Editing a minibinder against a DUF4157 domain

The target was a DUF4157 domain-containing protein from Methylobacteriaceae.

Target sequence: MSTADFQQQRVYDYEAAVVEPIAHFLLSRDDIRALVDRMCRLTGTPVPDIRFLGSTTIPCKAVVGPGVYRIDIADWGRTPPVVLHETAHLAQYADLAGRRELMARNHHGPVFVRLAIDIYSAFMDVDLDVLEKLATAHGVVFAPRRVNTTNFTSVSF

Starting binder sequence: NIQEEIKEVLEKRGYFVDIPQGSDEEFREELEEFIESVENDEDEEFTEASQLEVEAYKEALEVVQ

Folding the sequences together gives this model.
């Protein structure tokens, strides 16, 4: 049974408190392209288009649809955590293999959070155990670590 | 809730859109700003795909009006 995005706010609260403070500096447009390219190469996902919104108030987003595979990054979201968050949605979407309906309305479910935490650990050099412990403390549910999952902790910026 | 209805409309048109937390008004405003941006943009390289995306958003916005 499909469920609504039951933990969306808790994920955002967790990211604001724990993840964003680790790397709250602004990236150039070129650095964002490079970060996205590196993440997509590591995760084996298609490289998306990047649309820069030039606004301080418009939300960032990830979009997939007919002829569209894109992230939209507003000026406020030109930070490693935000860029990685939106790119993680696209990575999950690309790795659907018959599970697209599980993602359709539950954008921040346990599988997404598993992927995002692994990516934050690998790209922001943060202890994966710490990220998991603090996610639990924020009431965020995440899938168990995958068997044979690539260890992203060996990746550096 | 209205956000879930909009997601359902978008899903039926084949779109995944991660739409930020906020009021229904903020969500609607984001979609309207995208529509305006595309319709005022003279860049032709995304015309066909962008028009389909705009049409999807316009249909979804009728749910809240």
């Amino acid at each position: 049974m499909s469920t609504a995005d039951f933990q969306q706010q808790r994920v955002y609260d967790y990211e604001a408190a724990v993840v964003e403070p680790i790397a709250h500096f602004l990236l150039s447009r070129d650095d964002i392209r490079a970060l996205v390219d590196r993440m997509c190469r590591l995760t084996g996902t298609p490289v998306p288009d990047i649309r820069f919104l030039g606004s301080t108030t418009i939300p960032c987003k990830a979009v997939v649809g007919p002829g569209v595979y894109r992230i939209d990054i507003a000026d406020w979201g030109r930070t490693p955590p935000v860029v990685l968050h939106e790119t993680a949605h696209l990575a999950q979407y690309a790795d659907l293999a018959g599970r697209r309906e599980l993602m359709a309305r539950n954008h921040h479910g346990p599988v997404f959070v598993r992927l995002a935490i692994d990516i934050y650990s690998a790209f922001m050099d943060v202890d994966l155990d710490v990220l998991e412990k603090l996610a639990t403390a924020h009431g965020v549910v995440f899938a168990p670590r995958r068997v044979n999952t690539t260890n992203f902790t060996s990746v550096s910026f | 809730n209205i956000q879930e209805e909009i997601k359902e409309v978008l899903e039926k048109r084949g779109y995944f859109v991660d739409i930020p937390q906020g009021s229904d008004e903020e969500f609607r405003e984001e979609l309207e700003e995208f529509i305006e941006s595309v319709e005022n943009d003279e860049d032709e390289e995304f015309t066909e795909a962008s028009q389909l995306e705009v049409e999807a958003y316009k249909e979804a916005l009728e749910v809240v009006q």

Every structure and binding outcome here was predicted by computer, and none was measured.

We began with E8D, in the binder's first helix, where Glu8 formed a salt bridge with the target's Arg105. With this edit installed, the variant was predicted to bind about as well as the start. Asp8 kept the bridge, so the shorter acid apparently served equally well. The starting design remained our template, the best so far.

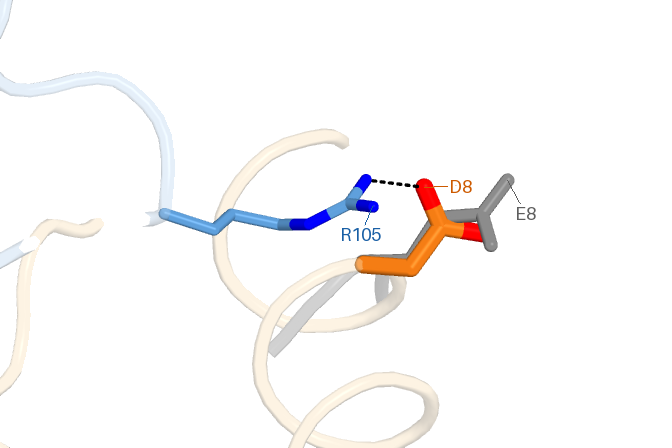
E8D beside the target's Arg105, with the old side chain gray, the new one orange and target residues blue. Dashes in these pictures mark polar contacts in a single prediction; the text follows the consensus of the predictions, so the two can differ.

Next came F16I, F34A and E53M together. Phe16, in the loop after the first helix, made a backbone hydrogen bond with the target's Val64 and lay against its His89, Tyr93, Met103 and His107. Phe34, in the second helix, only grazed the target, while Glu53, in the third, paired with the target's Arg70. The combination produced a large loss in predicted binding and was dropped. The model could no longer place the binder reliably, so we could not tell which edit had done the damage.

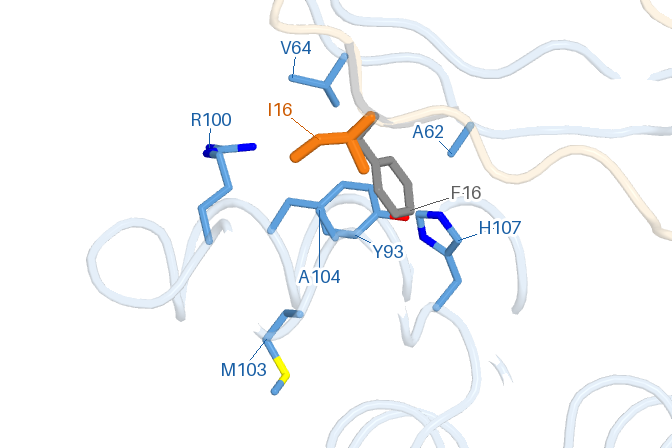
F16I among the target's Val64, Tyr93, Met103 and His107.

We then tried F34H alone, replacing a ring that just brushed the target's Arg51, Lys61 and Arg70. Introducing it raised predicted binding. His34 settled against the target's Ile58 and Lys61 and hydrogen-bonded to the lysine, while the binder's Asp41 and Asp43 gained salt bridges to the target's Arg51 and Arg29. A ring able to accept a hydrogen bond probably suited this basic surface better than phenylalanine did. Although the binder's Asp18 lost its backbone bond to the target's Ala62, this variant became the template.

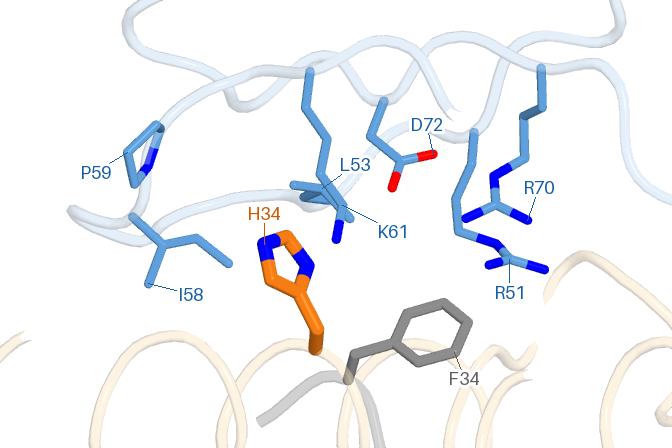
F34H near the target's Ile58, Pro59 and Lys61.

E11R reversed a charge in the first helix, where Glu11 rested on the target's Ala104. The predicted affinity was compromised. Arg11 sat close to the target's Arg105, and repulsion between the two was the likely cause. We kept the glutamate.

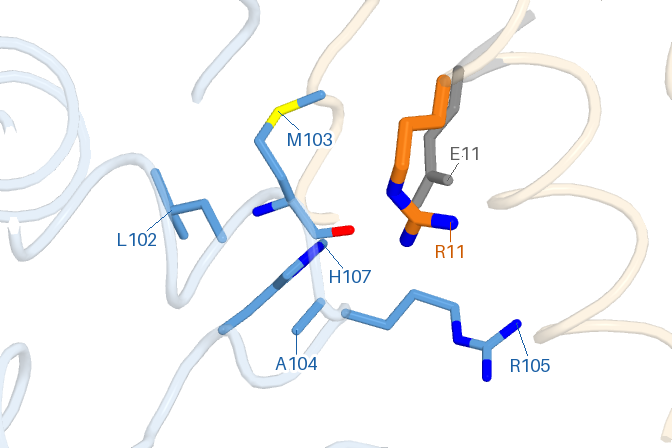
E11R near the target's Ala104 and Arg105.

The next variant combined K7Y and E33Q. Lys7 lay against the target's Arg105 and His107, and Glu33 against its Ile58. With both installed, the design was predicted to be a superior binder. Tyr7 kept the same partners, Gln33 added the target's Pro59, and the binder's Ser37 gained a hydrogen bond to the target's Lys61. An aromatic ring can stack on arginine without the repulsion a lysine brings, which may have helped, though the two edits shared the credit. Both entered the template.

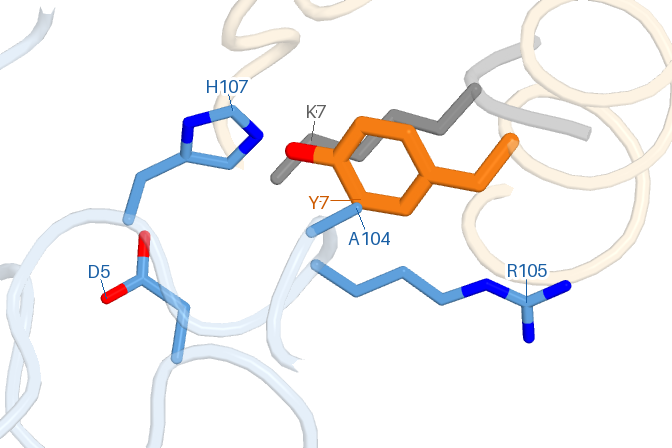
K7Y beside the target's Arg105 and His107.

Then came Q3F with Y15V. Gln3 scarcely reached the target's Ala4, whereas Tyr15 covered the target's loop at Gly65 and Pro66. Introduced into the template, the pair produced a loss in predicted binding and was set aside. Both new side chains made only glancing contact. Valine was probably too small to replace a ring lying over glycine and proline, although Phe3 may also have contributed.

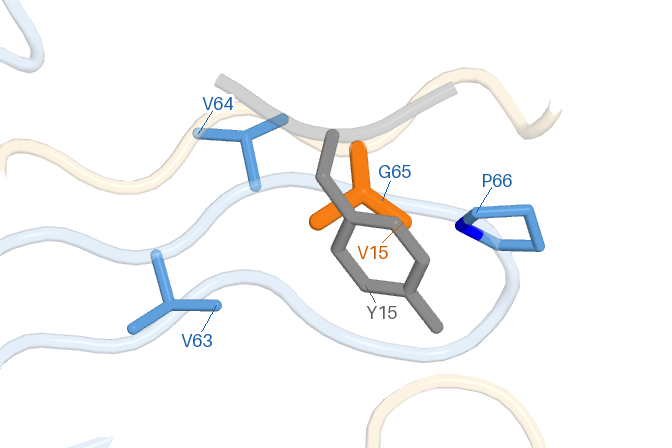
Y15V by the target's Val64, Gly65 and Pro66.

Q3K changed that same marginal glutamine by itself. Introducing it lowered predicted binding. Lys3 gained a hydrogen bond to the target's Gln8, but far away the binder's Gln33 and Glu36 lost contact with the target's Pro59 and Ile58, respectively. The contacts gave no clear reason for that trade, and Gln3 stayed.

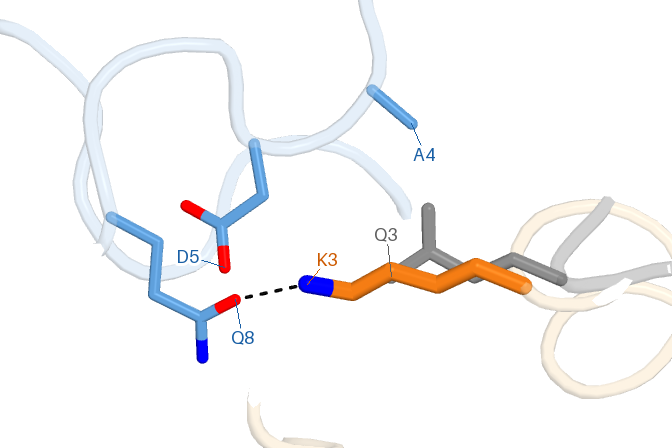
Q3K near the target's Ala4, Asp5 and Gln8.

We next combined E8D, D18T and E30V. In this template Glu8 only skimmed the target's Arg105, and Glu30 its Pro59. Asp18 hydrogen-bonded to the target's Tyr12 and touched its His107, but also sat near another acid, the target's Asp5. The three edits gave an improved predicted affinity. Asp8 bridged to Arg105, Val30 rested on Pro59, and Thr18 restored the backbone pairing with the target's Ala62 while nestling against its His89 and His107. Threonine favors an extended backbone and carries no charge, so it plausibly fitted this strand edge better, but no variant isolated it. All three were carried forward.

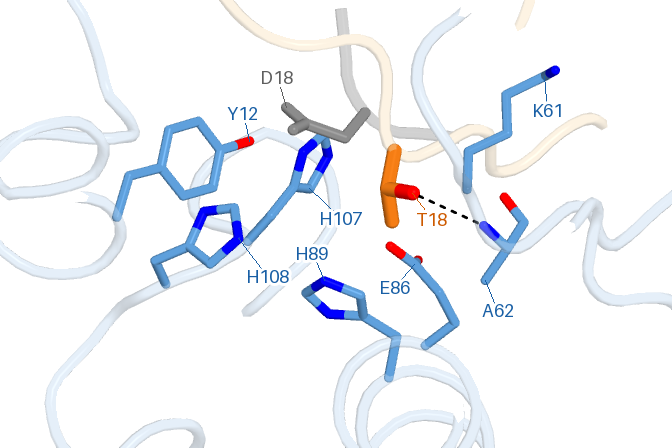
D18T among the target's Tyr12, Ala62, His89 and His107.

Y15L, D41N and E53T followed. Tyr15 covered the target's Gly65 and Pro66, while Asp41 and Glu53 paired with its Arg51 and Arg70. With these edits installed, the variant was predicted to be a far inferior binder. Leu15 and Thr53 hardly met the target, and Asn41 had no lasting contact. Giving up a ring and two salt bridges at once probably explained the size of the fall. The template stood.

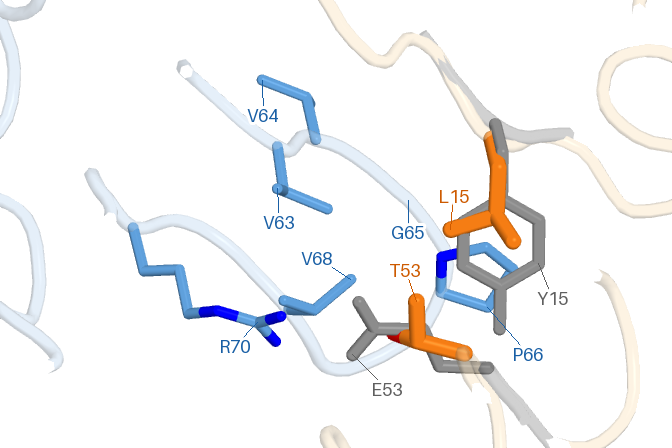
Y15L and E53T by the target's Gly65, Pro66 and Arg70.

E53Y changed only the glutamate that paired with the target's Arg70. It produced a loss in predicted binding and was not kept. Tyr53 leaned on the target's Val63, which apparently did not repay the missing salt bridge. The variants carrying methionine or threonine here had also fared poorly, consistent with a preference for an acid.

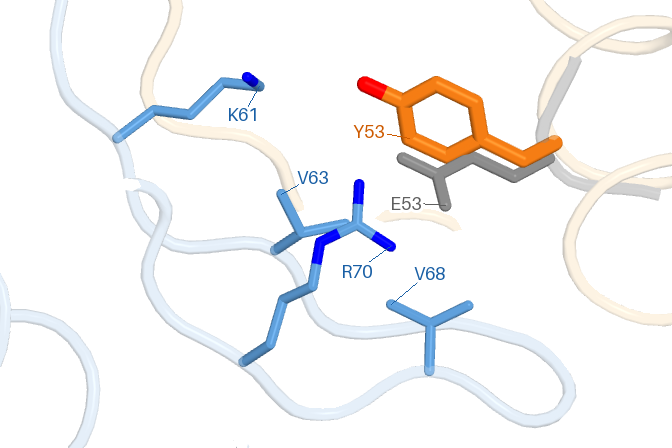
E53Y near the target's Val63 and Arg70.

F16I then returned, paired with H34Y. Phe16 lay among the target's Val64, Tyr93, Met103, Ala104 and His107, and His34 hydrogen-bonded to the target's Lys61 and the backbone of its Pro59. Introducing the pair left predicted binding intact. Ile16 kept the backbone bond to Val64 and much of the packing, while Tyr34 lost the hydrogen bonds but spread over the target's Ile58, Pro59 and Lys61. Isoleucine was thus tolerable in this setting, though the edits could have offset each other. The template was unchanged.

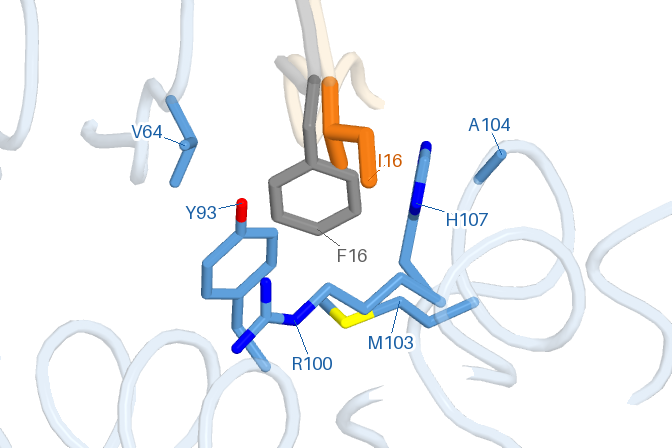
F16I among the target's Val64, Tyr93, Arg100 and Met103.

Next were E4R, V38K and A49K. Glu4 formed a salt bridge with the target's Arg105, Val38 sat at the fringe of its Arg51 and Arg70, and Ala49 touched its Gly67. The predicted affinity was severely compromised, and we discarded the variant. Lys49 kept its contact, but Arg4 now faced Arg105, and Lys38 faced both of the other arginines. The binder's Phe16 also lost several partners. Adding positive charge opposite positive charge was the likeliest explanation.

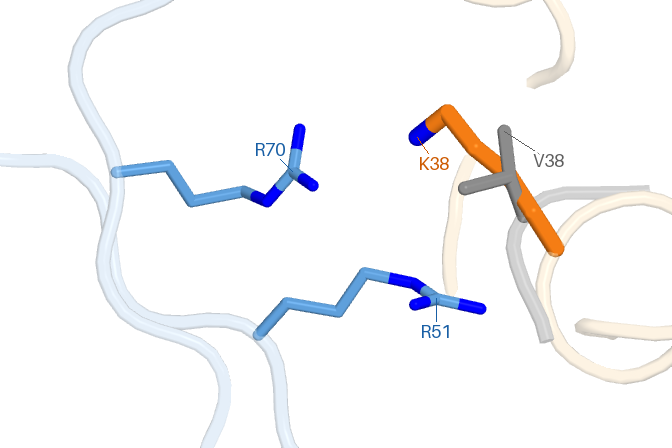
V38K beside the target's Arg51 and Arg70.

Q3K was tried again, this time with E36D. Neither Gln3 nor Glu36 had a persistent target contact in this template. With the pair installed, the design was predicted to be an inferior binder. The new residues made no steady contact either, so the interface offered little explanation. Aspartate is a poorer helix former than glutamate, but Q3K had already been unfavorable alone. Neither was kept.

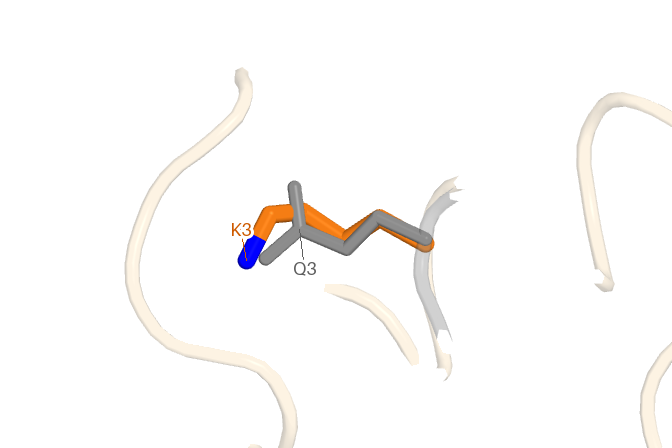
Q3K, with no target residue close enough to be drawn.

We went on to Y7D, V30M and E44Q. Tyr7 lay on the target's Arg105 and His107, Val30 on its Pro59, and Glu44 just reached its Ile50 and Arg51. These edits produced a loss in predicted binding and were dropped. Met30 kept the proline contact and Gln44 gained hydrogen bonds, but Asp7 lost the target's His107, as did the binder's Phe16. Removing the tyrosine ring may have outweighed any benefit of an acid near Arg105.

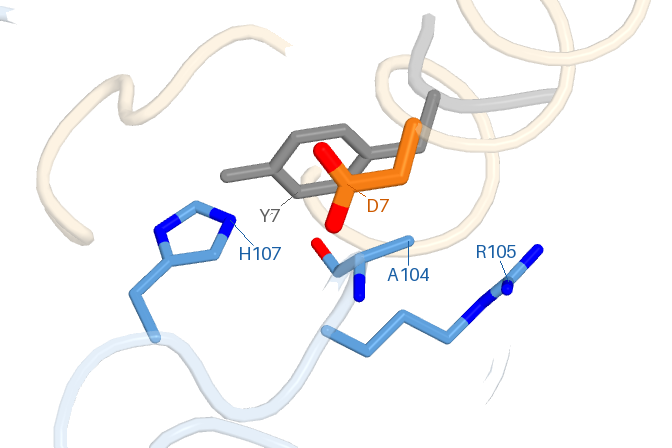
Y7D near the target's Ala104, Arg105 and His107.

Y7F removed only the hydroxyl from that ring against the target's Arg105 and His107. Introducing it lowered predicted binding, so Tyr7 stayed. Phe7 kept both partners, and the contacts did not explain the difference. The result suggested that the hydroxyl mattered as well as the ring.

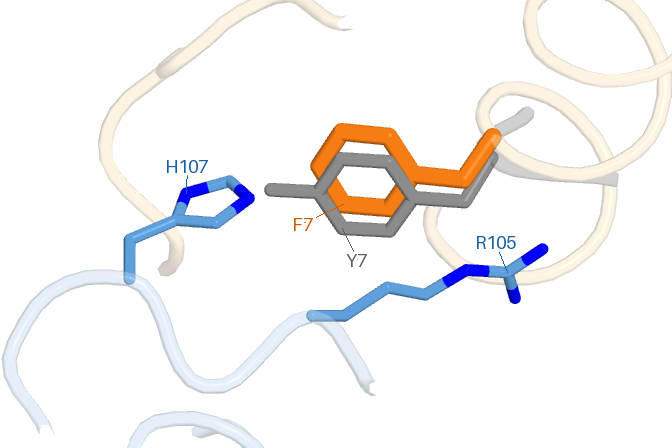
Y7F beside the target's Arg105 and His107.

Another variant carried E4G, R13K and V17E. Glu4 paired with the target's Arg105, Arg13 grazed its Pro66, and Val17 lay on its Lys61 and Val63. The predicted affinity fell sharply, and the template was retained. Lys13 changed little and Glu17 gained a salt bridge to Lys61, while Gly4 held Arg105 only through its backbone. The lost bridge at position 4, a helix loosened by glycine, or a charge pressed against Val63 could each have contributed.

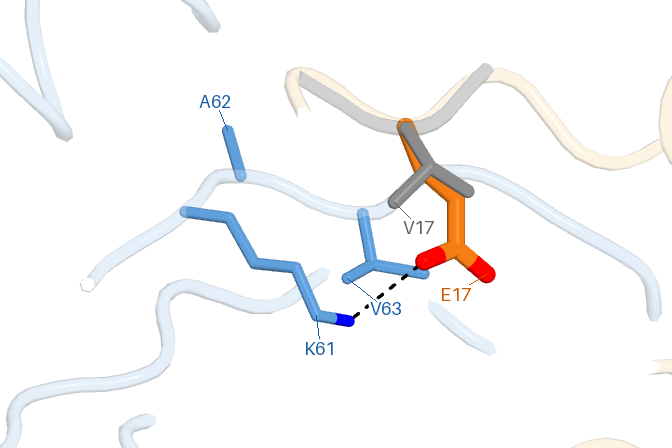
V17E by the target's Lys61, Ala62 and Val63.

V30Y enlarged the valine resting on the target's Pro59. With it installed, the variant was predicted to bind less well. Tyr30 reached the target's Ile58 and Lys61 too, even hydrogen-bonding to the lysine, but the binder's His34 lost its packing on that residue. The larger ring may have competed with a well-placed neighbor, and we kept valine.

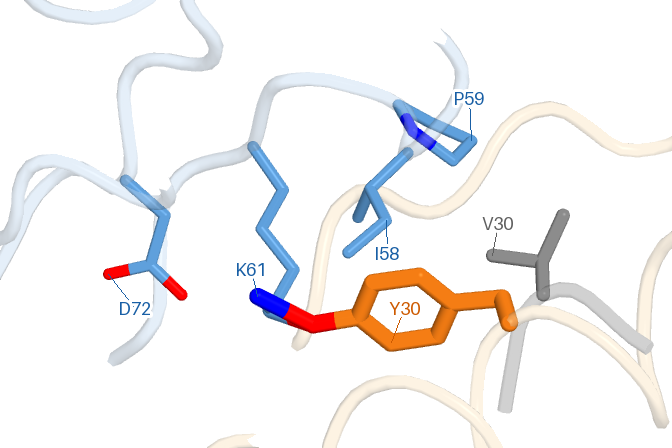
V30Y near the target's Ile58, Pro59 and Lys61.

F16Y added a hydroxyl to the ring lying among the target's Val64, Tyr93, Met103, Ala104 and His107. It produced no net change in predicted binding. Tyr16 packed only on Tyr93 and Met103 but preserved the backbone bond to Val64. Isoleucine had kept those same contacts, suggesting that they were the essential ones. Phe16 remained.

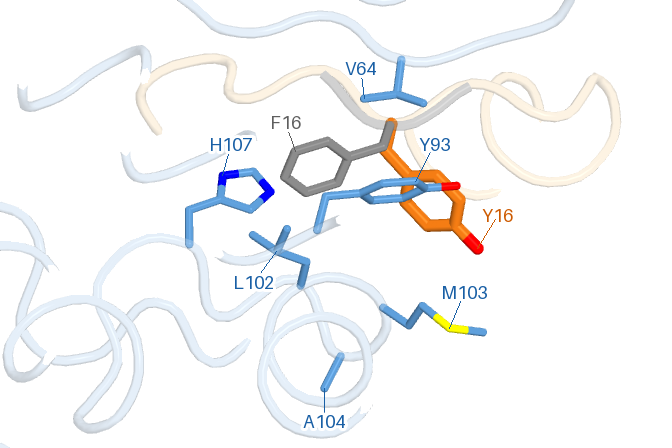
F16Y among the target's Val64, Tyr93, Met103 and His107.

The best design overall therefore carried K7Y, E8D, D18T, E30V, E33Q and F34H. It was predicted to bind far better than the start, with a confidently modelled interface.

Final binder sequence: NIQEEIYDVLEKRGYFVTIPQGSDEEFREVLEQHIESVENDEDEEFTEASQLEVEAYKEALEVVQ

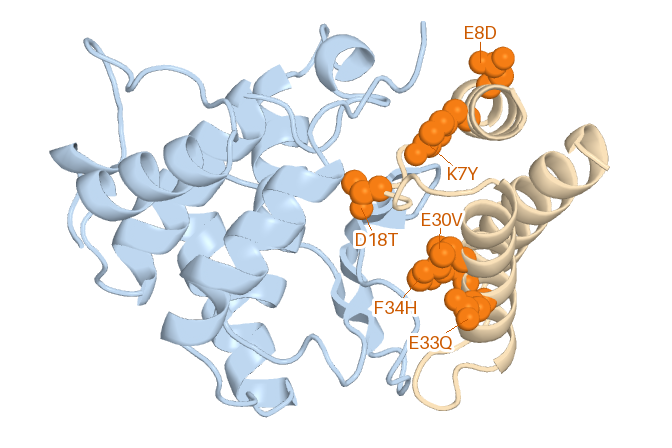
The final complex, with the target pale blue, the binder pale orange and side chains that differ from the start as orange spheres.

So what did this target want? The predictions favored a binder loop paired by its backbone with the target's Ala62 and Val64, with tyrosine at 15, a bulky hydrophobic residue at 16, valine at 17 and threonine at 18. In the first helix they favored tyrosine at 7 and acids at 4, 8 and 11, all around the target's Arg105. In the second they favored compact valine at 30 on the target's Pro59 and histidine at 34 against its Ile58 and Lys61. Acids at 41, 43 and 53 met the target's Arg51, Arg29 and Arg70. Several of these preferences rested on grouped edits or on modelled contacts alone.

The predictions disfavored positive charge opposite those arginines, giving up established salt bridges, replacing either tyrosine, putting lysine at 3 and crowding position 30 with a ring. A new contact was no guarantee of a predicted gain, especially when existing ones were lost along the way.